Minibinder swaps against the Methanothrix ASCH domain-containing protein

The target was an ASCH domain-containing protein from Methanothrix, possibly shown as only one domain of the full protein. Every structure and every binding effect described here was predicted by computation; nothing was measured.

Target sequence: MPADQRMECAKTLSEHPLFPLLVRAALRARVSRMQPGEVFQFEGEEIYVEEDERSRSVVVQLVLSEERLIEMFRSAAGATGIPDARSSLGDILDLARDEIRRRYGIELVLRRGVARAEAVAYKIERWSWRDGPL

Starting design, a minibinder of 74 residues: MDKFLQEQFAFIGQFIQNGKDISLEELEEKLKEATEYYKKTPEGTLNRKYAKHLIDDFNYMIELKKEHEKEKKQ

This is the structural model for those sequences.
Amino acid sequence: MPADQRMECAKTLSEHPLFPLLVRAALRARVSRMQPGEVFQFEGEEIYVEEDERSRSVVVQLVLSEERLIEMFRSAAGATGIPDARSSLGDILDLARDEIRRRYGIELVLRRGVARAEAVAYKIERWSWRDGPL
Amino acid sequence: MDKFLQEQFAFIGQFIQNGKDISLEELEEKLKEATEYYKKTPEGTLNRKYAKHLIDDFNYMIELKKEHEKEKKQ
């Protein structure tokens, strides 16, 4: 697959509405001061609230099954007019990971065909309003 | 989802990460833009639904900002 077609597919994949949904879930968790260990339903998706010790943050996570990832890839491939061969899925997801992080601040962690999409909701430590995220 | 909407949800992501420098005035301008888009978007479409979500989200962000500013002055 030509490199420019792979990038176009990755950009189309990064435009999937699940990523804005996760951003909105992060805002909801922040407004409601949700705690690590909670799980909530948000517009048909199961959202996990967890602590990320590395960044000292409360994050929201969405688990993307292999079946879901294949469906999202096939939709993006169809929209860009390229073959939906599974051998290309990993390359496309790697390219999309950078675009998703850049666009939304979402980290996409890939592990043997399963992904976790993660967005920060709020910092656990108190912030000075001058020095940190709202 | 069209490009306008995607950019607005990306802005929300930036607000969560870097909102200390985003003014209340800027948030209110974003709310106006989302409201105008909503009014122009046909009833029953997905973009109308997403525009409603933006309006709700910007109202939440405005309330967070007002609360933050009030606490700073106390």

The modelled site on the target was rich in arginine, with greasy patches between the charges. Its helices offered Pro17, Pro20, Val23, Leu27 and Val31 alongside Arg24, Arg28, Arg30 and Arg103, with Glu15 at one edge. Ala121 lay on a strand, and Glu43, Gly105 and Leu134 on loops. The binder met this surface with its first and third helices. Its Phe9, Ile12, Phe15, Ile16, Met61 and Leu64 supplied nonpolar contacts, while its Asp57 formed a salt bridge with the target's Arg24.

Trial 1. The swaps were Ile16 to Gln and Asp57 to Lys. Ile16, on helix 1, had packed on the target's Leu27; Asp57, on helix 3, had touched the same leucine and paired with Arg24. The variant was a far poorer predicted binder, and the starting design stayed the best design so far. No reliable pose emerged, so the new contacts were unknown. Lysine probably repelled Arg24, but the two swaps could not be separated.

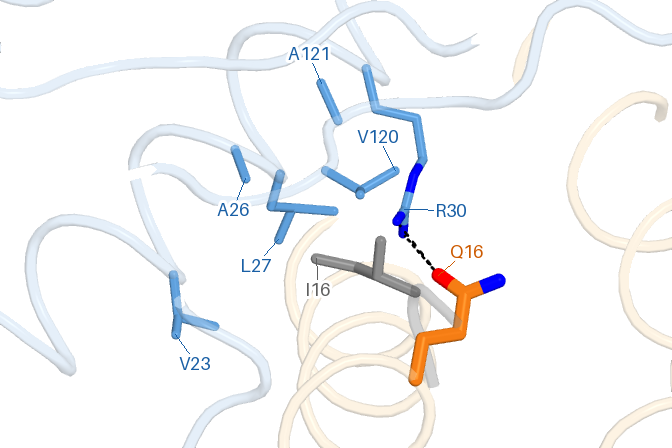
Ile16 to Gln, with the old side chain gray, the new one orange and the target's Val23, Ala26, Leu27, Arg30, Val120 and Ala121 blue. Here and below, any dashes link polar atoms that lie close in one sampled model; the text counts only contacts that most of the models share.

Trial 2. Three swaps came together: Gly13 to Val, Lys65 to Gln and Glu71 to Gly. Gly13, on helix 1, had lightly touched the target's Val23 and Tyr104. On helix 3, Lys65 had grazed Leu134 and Glu71 had no steady contact. This trio was a far poorer predicted binder and was dropped. The model gave no trustworthy pose; valine's added bulk at 13 may have crowded the interface, though the trio left that untested.

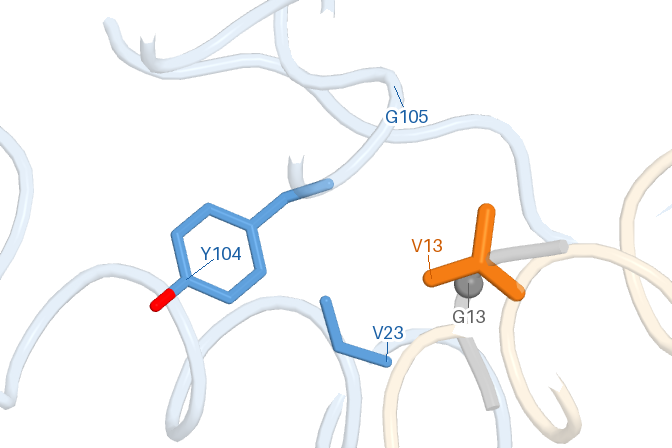
Gly13 to Val beside the target's Val23, Tyr104 and Gly105.

Trial 3. His53 to Tyr was the only swap. On helix 3 of the binder, His53 had hydrogen-bonded to the target's Arg24 and Glu43 and packed against Arg24. Alone in this background, tyrosine made a far poorer predicted binder, so histidine stayed. Its contacts could not be read with confidence. Tyrosine is larger but can also hydrogen-bond, so lost polarity alone was not a sufficient explanation.

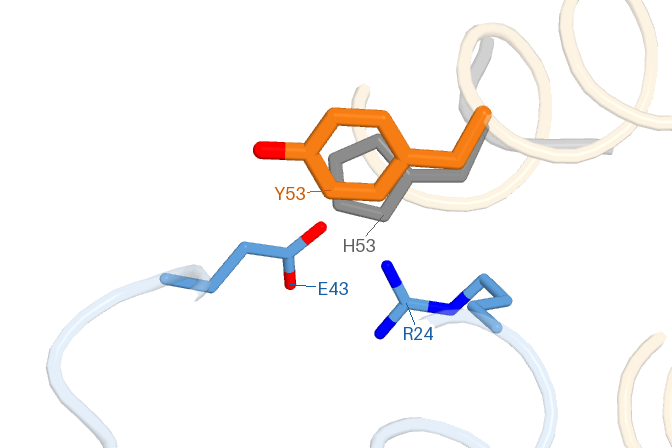
His53 to Tyr near the target's Arg24 and Glu43.

Trial 4. The swaps, all on helix 3, were Tyr60 to Phe, His68 to Phe and Lys72 to Glu. Tyr60 had packed on the target's Val31, His68 had packed on and hydrogen-bonded to Trp129, and Lys72 had brushed Trp129. Together they gave a poorer predicted binder, and none was carried forward. With no dependable pose, the contacts did not show why. Phenylalanine could not replace the side-chain hydrogen bonding of His68, which may have contributed.

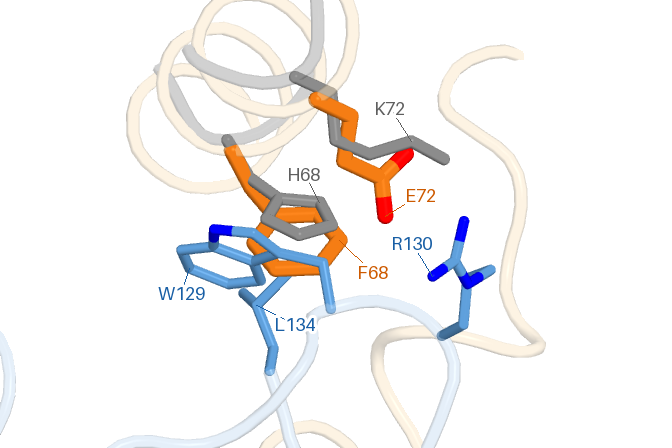
His68 to Phe and Lys72 to Glu, laid onto the earlier design's pose, with the target's Trp129, Arg130 and Leu134.

Trial 5. Phe9 to Tyr was tried alone. Phe9, on helix 1, had packed on the target's Pro20 and Arg24. The result was a poorer predicted binder, and phenylalanine was retained. Tyr9 kept both packing partners, so the contacts did not explain the drop; the added polar hydroxyl may have been unwelcome there.

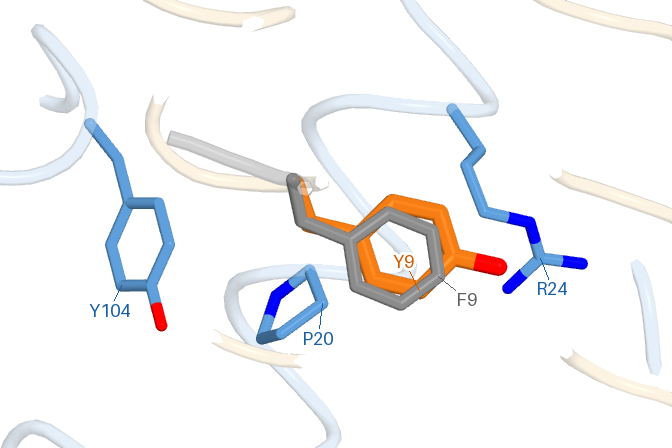
Phe9 to Tyr beside the target's Pro20, Arg24 and Tyr104.

Trial 6. Gln6 to Lys, Tyr50 to Met and Tyr60 to Phe were combined. Gln6, on helix 1, had packed on the target's Glu15; on helix 3, Tyr50 had skimmed Pro17 and Tyr60 had packed on Val31. The combination was a far poorer predicted binder, leaving the starting design in place. No pose could be trusted. Lys6 would have brought positive charge to an arginine-rich site, but also near Glu15, so the cause stayed open.

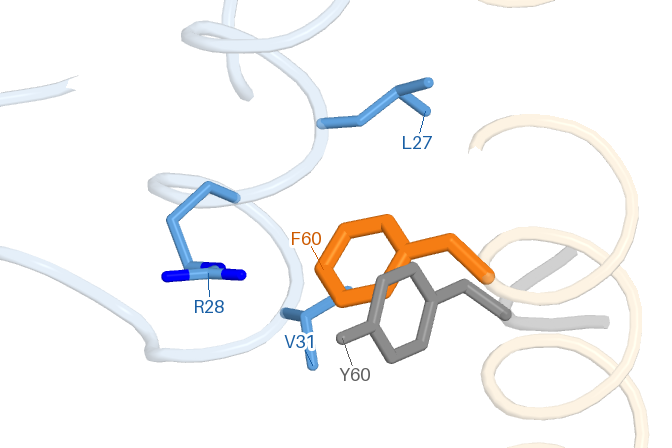
Tyr60 to Phe with the target's Leu27, Arg28 and Val31.

Trial 7. The swaps were Phe15 to Lys, Ile16 to Val and Asp57 to His. Phe15 had packed on the target's Leu134, Ile16 on Leu27, and Asp57 had both touched Leu27 and paired with Arg24. As a set they made a far poorer predicted binder and were discarded. The new contacts could not be resolved. Putting a charged lysine in place of a greasy ring, and giving up the aspartate's charge, were both plausible costs.

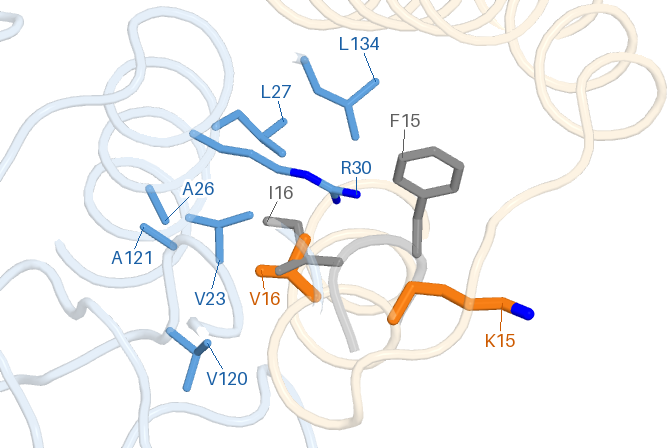
Ile16 to Val and Phe15 to Lys, with the target's Val23, Ala26, Leu27, Arg30, Val120, Ala121 and Leu134.

Trial 8. Met1 to Tyr, Ile12 to Thr and Gln17 to Phe were made together. Met1, in the opening loop, had packed on the target's Pro17 and Pro20; Ile12 had packed on Val23; Gln17 had made slight contact with Tyr104, Gly105 and Pro133. The variant was a far poorer predicted binder, and all three originals stayed. Its pose was too uncertain to interpret. Threonine is smaller and more polar than isoleucine, which may have weakened the packing near Val23.

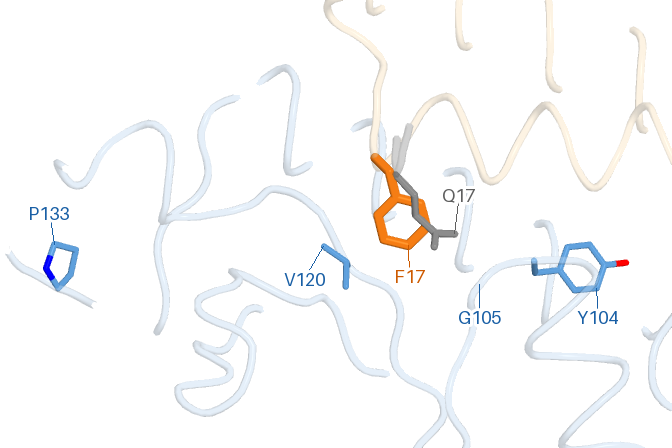
Gln17 to Phe beside the target's Tyr104, Gly105, Val120 and Pro133.

Trial 9. Lys72 to Glu was tested by itself. Lys72, near the end of helix 3, had only brushed the target's Trp129. The variant was about equal as a predicted binder, so lysine was kept. Glu72 made no steady contact with the target, consistent with a position that contributed little. This also made the swap an unlikely sole cause of the loss in trial 4.

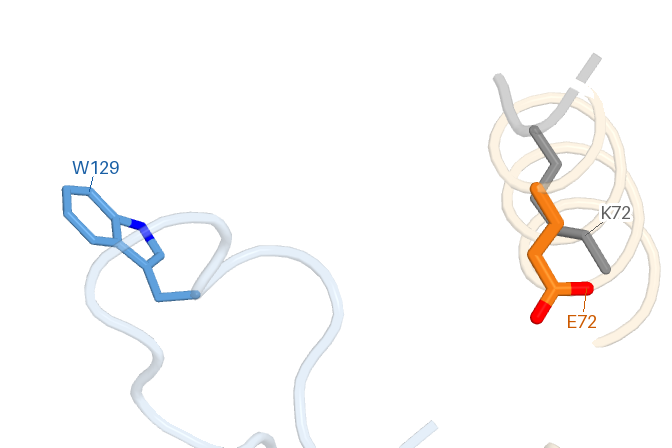
Lys72 to Glu near the target's Trp129.

Trial 10. Gln6 to Glu was the single swap. Gln6 had packed on the target's Glu15. Glutamate gave a far poorer predicted binder, and glutamine remained. Although no confident contacts were available, repulsion between two negative side chains, Glu6 and the target's Glu15, was a likely reason.

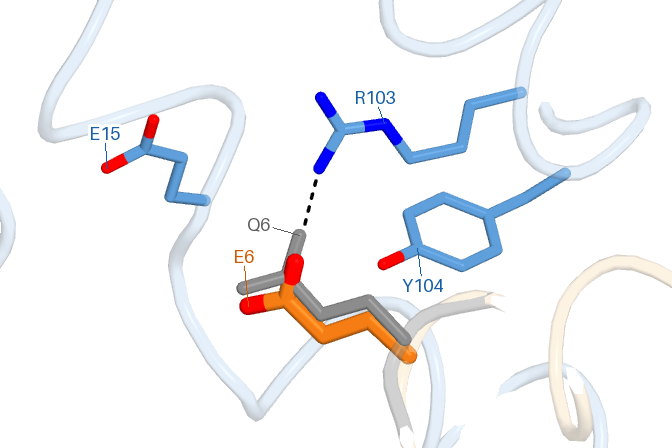
Gln6 to Glu with the target's Glu15, Arg103 and Tyr104.

Trial 11. Asp57 to Gln was made alone. Asp57 had bridged to the target's Arg24 and packed on Leu27. The variant was a far poorer predicted binder, so aspartate stayed. The model offered no firm pose, but glutamine is uncharged and could not have kept the salt bridge, which probably mattered.

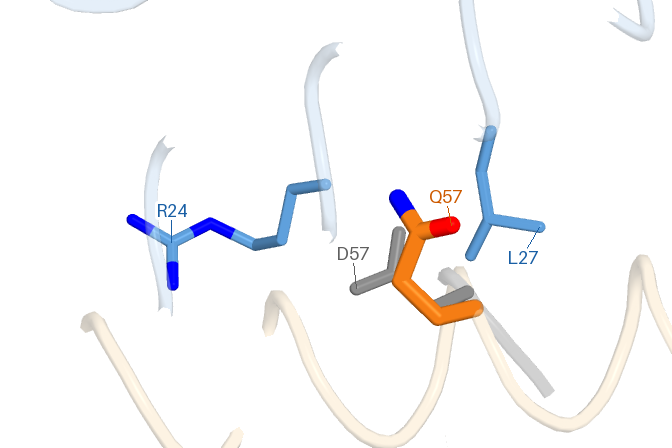
Asp57 to Gln beside the target's Arg24 and Leu27.

Trial 12. Asp56 to Glu and His68 to Tyr were paired on helix 3. Asp56 had no steady contact, while His68 had packed on and hydrogen-bonded to the target's Trp129. The pair was a better predicted binder, and both swaps were carried forward. Neither new side chain held a steady contact. Instead the pose shifted: the binder's Ile16 packed on the target's Ala121 and its backbone hydrogen-bonded to Arg30, while Leu64 exchanged Leu134 for Arg30 and Phe15 lost Leu134. The contacts gained by Ile16 may have outweighed those losses.

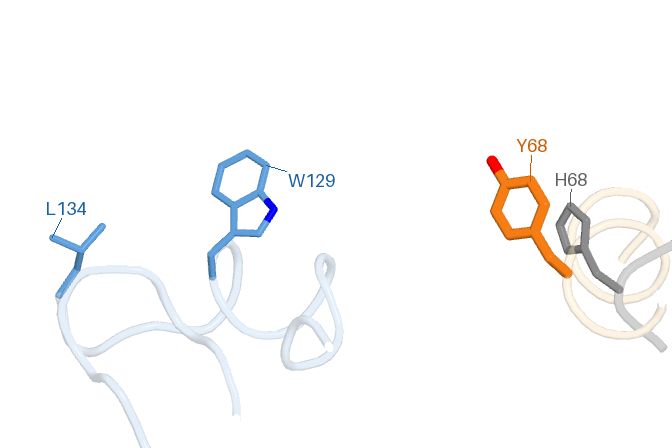
His68 to Tyr with the target's Trp129 and Leu134.

Trial 13. On this new background came Gln6 to Ile, His53 to Tyr and Tyr60 to Leu. Gln6 had packed on the target's Glu15 and hydrogen-bonded to Arg103; His53 had packed on Arg24 and hydrogen-bonded to Glu43; Tyr60 had packed on Val31. The trio was a better predicted binder and became the best design so far. Ile6 packed on Glu15 and Arg103, Tyr53 touched Arg24 and Glu43 while keeping the Glu43 hydrogen bond, and Leu60 reached both Leu27 and Val31. Elsewhere, Met1 packed on Pro17, and the Gln14 side chain hydrogen-bonded to the backbone of Arg102 and Arg103. The broader nonpolar packing likely helped, though no single swap could take the credit.

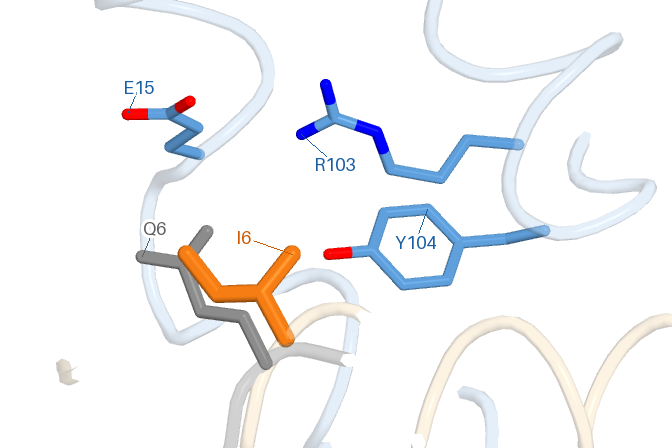
Gln6 to Ile beside the target's Glu15, Arg103 and Tyr104.

Trial 14. Leu60 to Ala and Lys65 to Gln were tried together. Leu60 had packed on the target's Leu27 and Val31; Lys65 had no steady contact. The variant was roughly level as a predicted binder, and the swaps were not kept. Ala60 only grazed its two former partners, Gln65 stayed free, and the binder's Glu56 and Asp57 lost salt bridges with Arg28. Those losses would suggest a weaker design, so the contacts did not explain the tie.

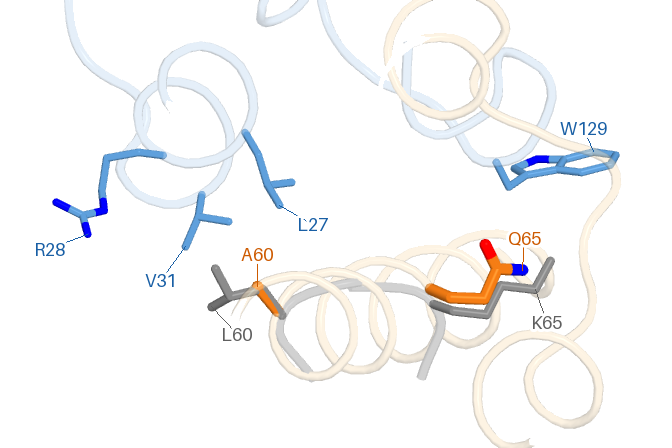
Leu60 to Ala and Lys65 to Gln with the target's Leu27, Arg28, Val31 and Trp129.

Trial 15. The swaps were Ala10 to Pro and Phe15 to Met, both on helix 1. Ala10 had packed on the target's Arg103 and Tyr104, and Phe15 on Leu134. Together they made a far poorer predicted binder and were rejected. Pro10 kept its partners, but Met15 scarcely met Leu134. Met1 lost Pro17 and Pro20, and Ile6 lost Arg103, while Leu60 gained Arg28 and Tyr68 gained Gly132. Proline often disturbs helices, a possible reason for the wider losses.

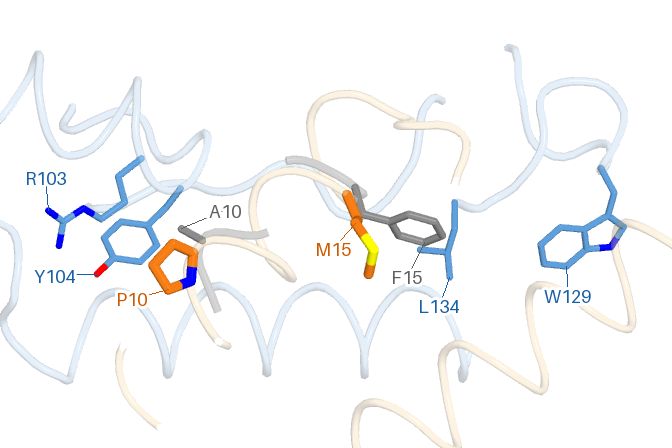
Ala10 to Pro and Phe15 to Met beside the target's Arg103, Tyr104, Trp129 and Leu134.

Trial 16. Ile16 to Met was the only swap. Ile16 had packed on the target's Ala26, Leu27 and Ala121. Methionine gave a better predicted binder and was carried forward. Met16 kept all three partners, added packing on Arg30, and hydrogen-bonded to Arg30 through its own backbone. Its longer, flexible nonpolar side chain probably suited this pocket of small and greasy residues.

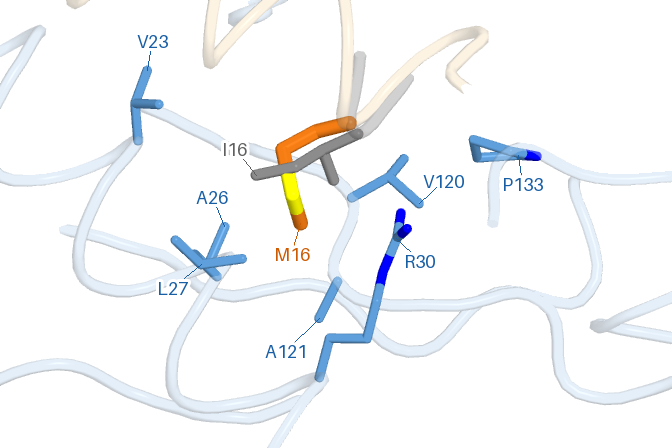
Ile16 to Met with the target's Val23, Ala26, Leu27, Arg30, Val120, Ala121 and Pro133.

Trial 17. Gln17 to Leu, Asn18 to His and Glu71 to Lys were combined. Gln17 had packed on the target's Gly105; Asn18 and Glu71 had no steady contacts. The set was about the same as a predicted binder, so the design from trial 16 stood. Leu17 still packed on Gly105, His18 remained free, and Lys71 sat near the like-charged Arg33. Little useful contact was won or lost, which fits the result.

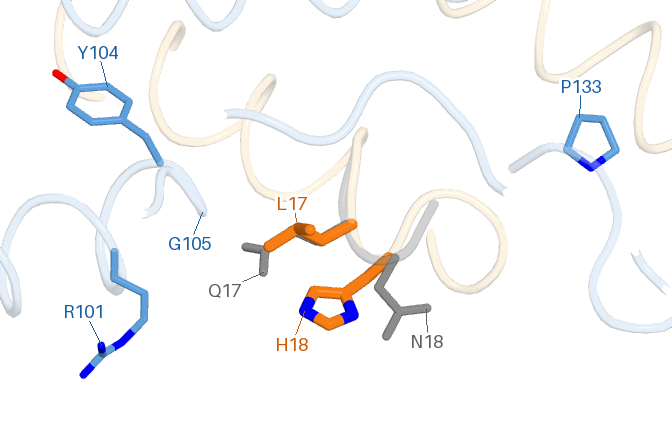
Gln17 to Leu and Asn18 to His near the target's Arg101, Tyr104, Gly105 and Pro133.

The overall best was the design from trial 16, a far better predicted binder than the start. It carried Ile6, Met16, Tyr53, Glu56, Leu60 and Tyr68.

Final design: MDKFLIEQFAFIGQFMQNGKDISLEELEEKLKEATEYYKKTPEGTLNRKYAKYLIEDFNLMIELKKEYEKEKKQ

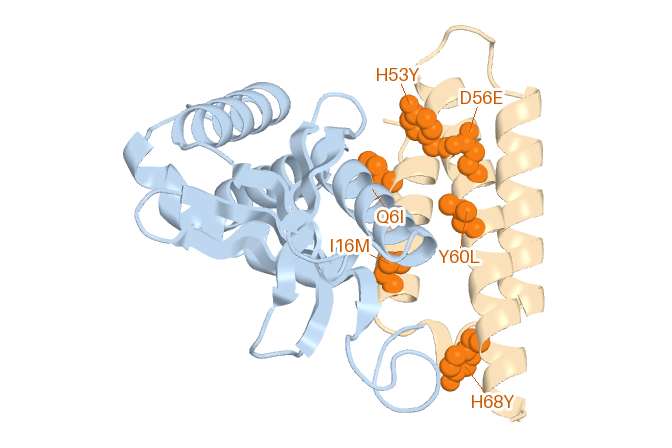
The whole final complex, with the target pale blue, the binder pale orange and the side chains that differ from the start shown as orange spheres.

What this target wants from a binder

The predictions favored a nonpolar core set among well-placed acids. Position 16 had the clearest lesson: methionine beat isoleucine when tested alone, while glutamine and valine appeared only in losing groups. Phenylalanine was preferred to tyrosine at 9. At 15 it was also the safer choice, though lysine and methionine there were tried only alongside other swaps. Ile12, Met61 and Leu64 completed the greasy surface.

Position 57 called for aspartate facing the target's Arg24 and Arg28; glutamine failed alone, and lysine and histidine failed in groups. At 6, glutamate beside the target's Glu15 was best avoided, while isoleucine belonged to a winning trio. Tyrosine at 53 depended on context, losing alone at first but later joining that same trio. Leucine at 60 was favored with less certainty, since alanine, paired with another swap, came out level. Changes at 72, and the set at 17, 18 and 71, made little difference. The predictions therefore favored keeping the acid at 57, filling the pocket around 16, and avoiding positive charge facing the arginines or polar groups within the greasy core.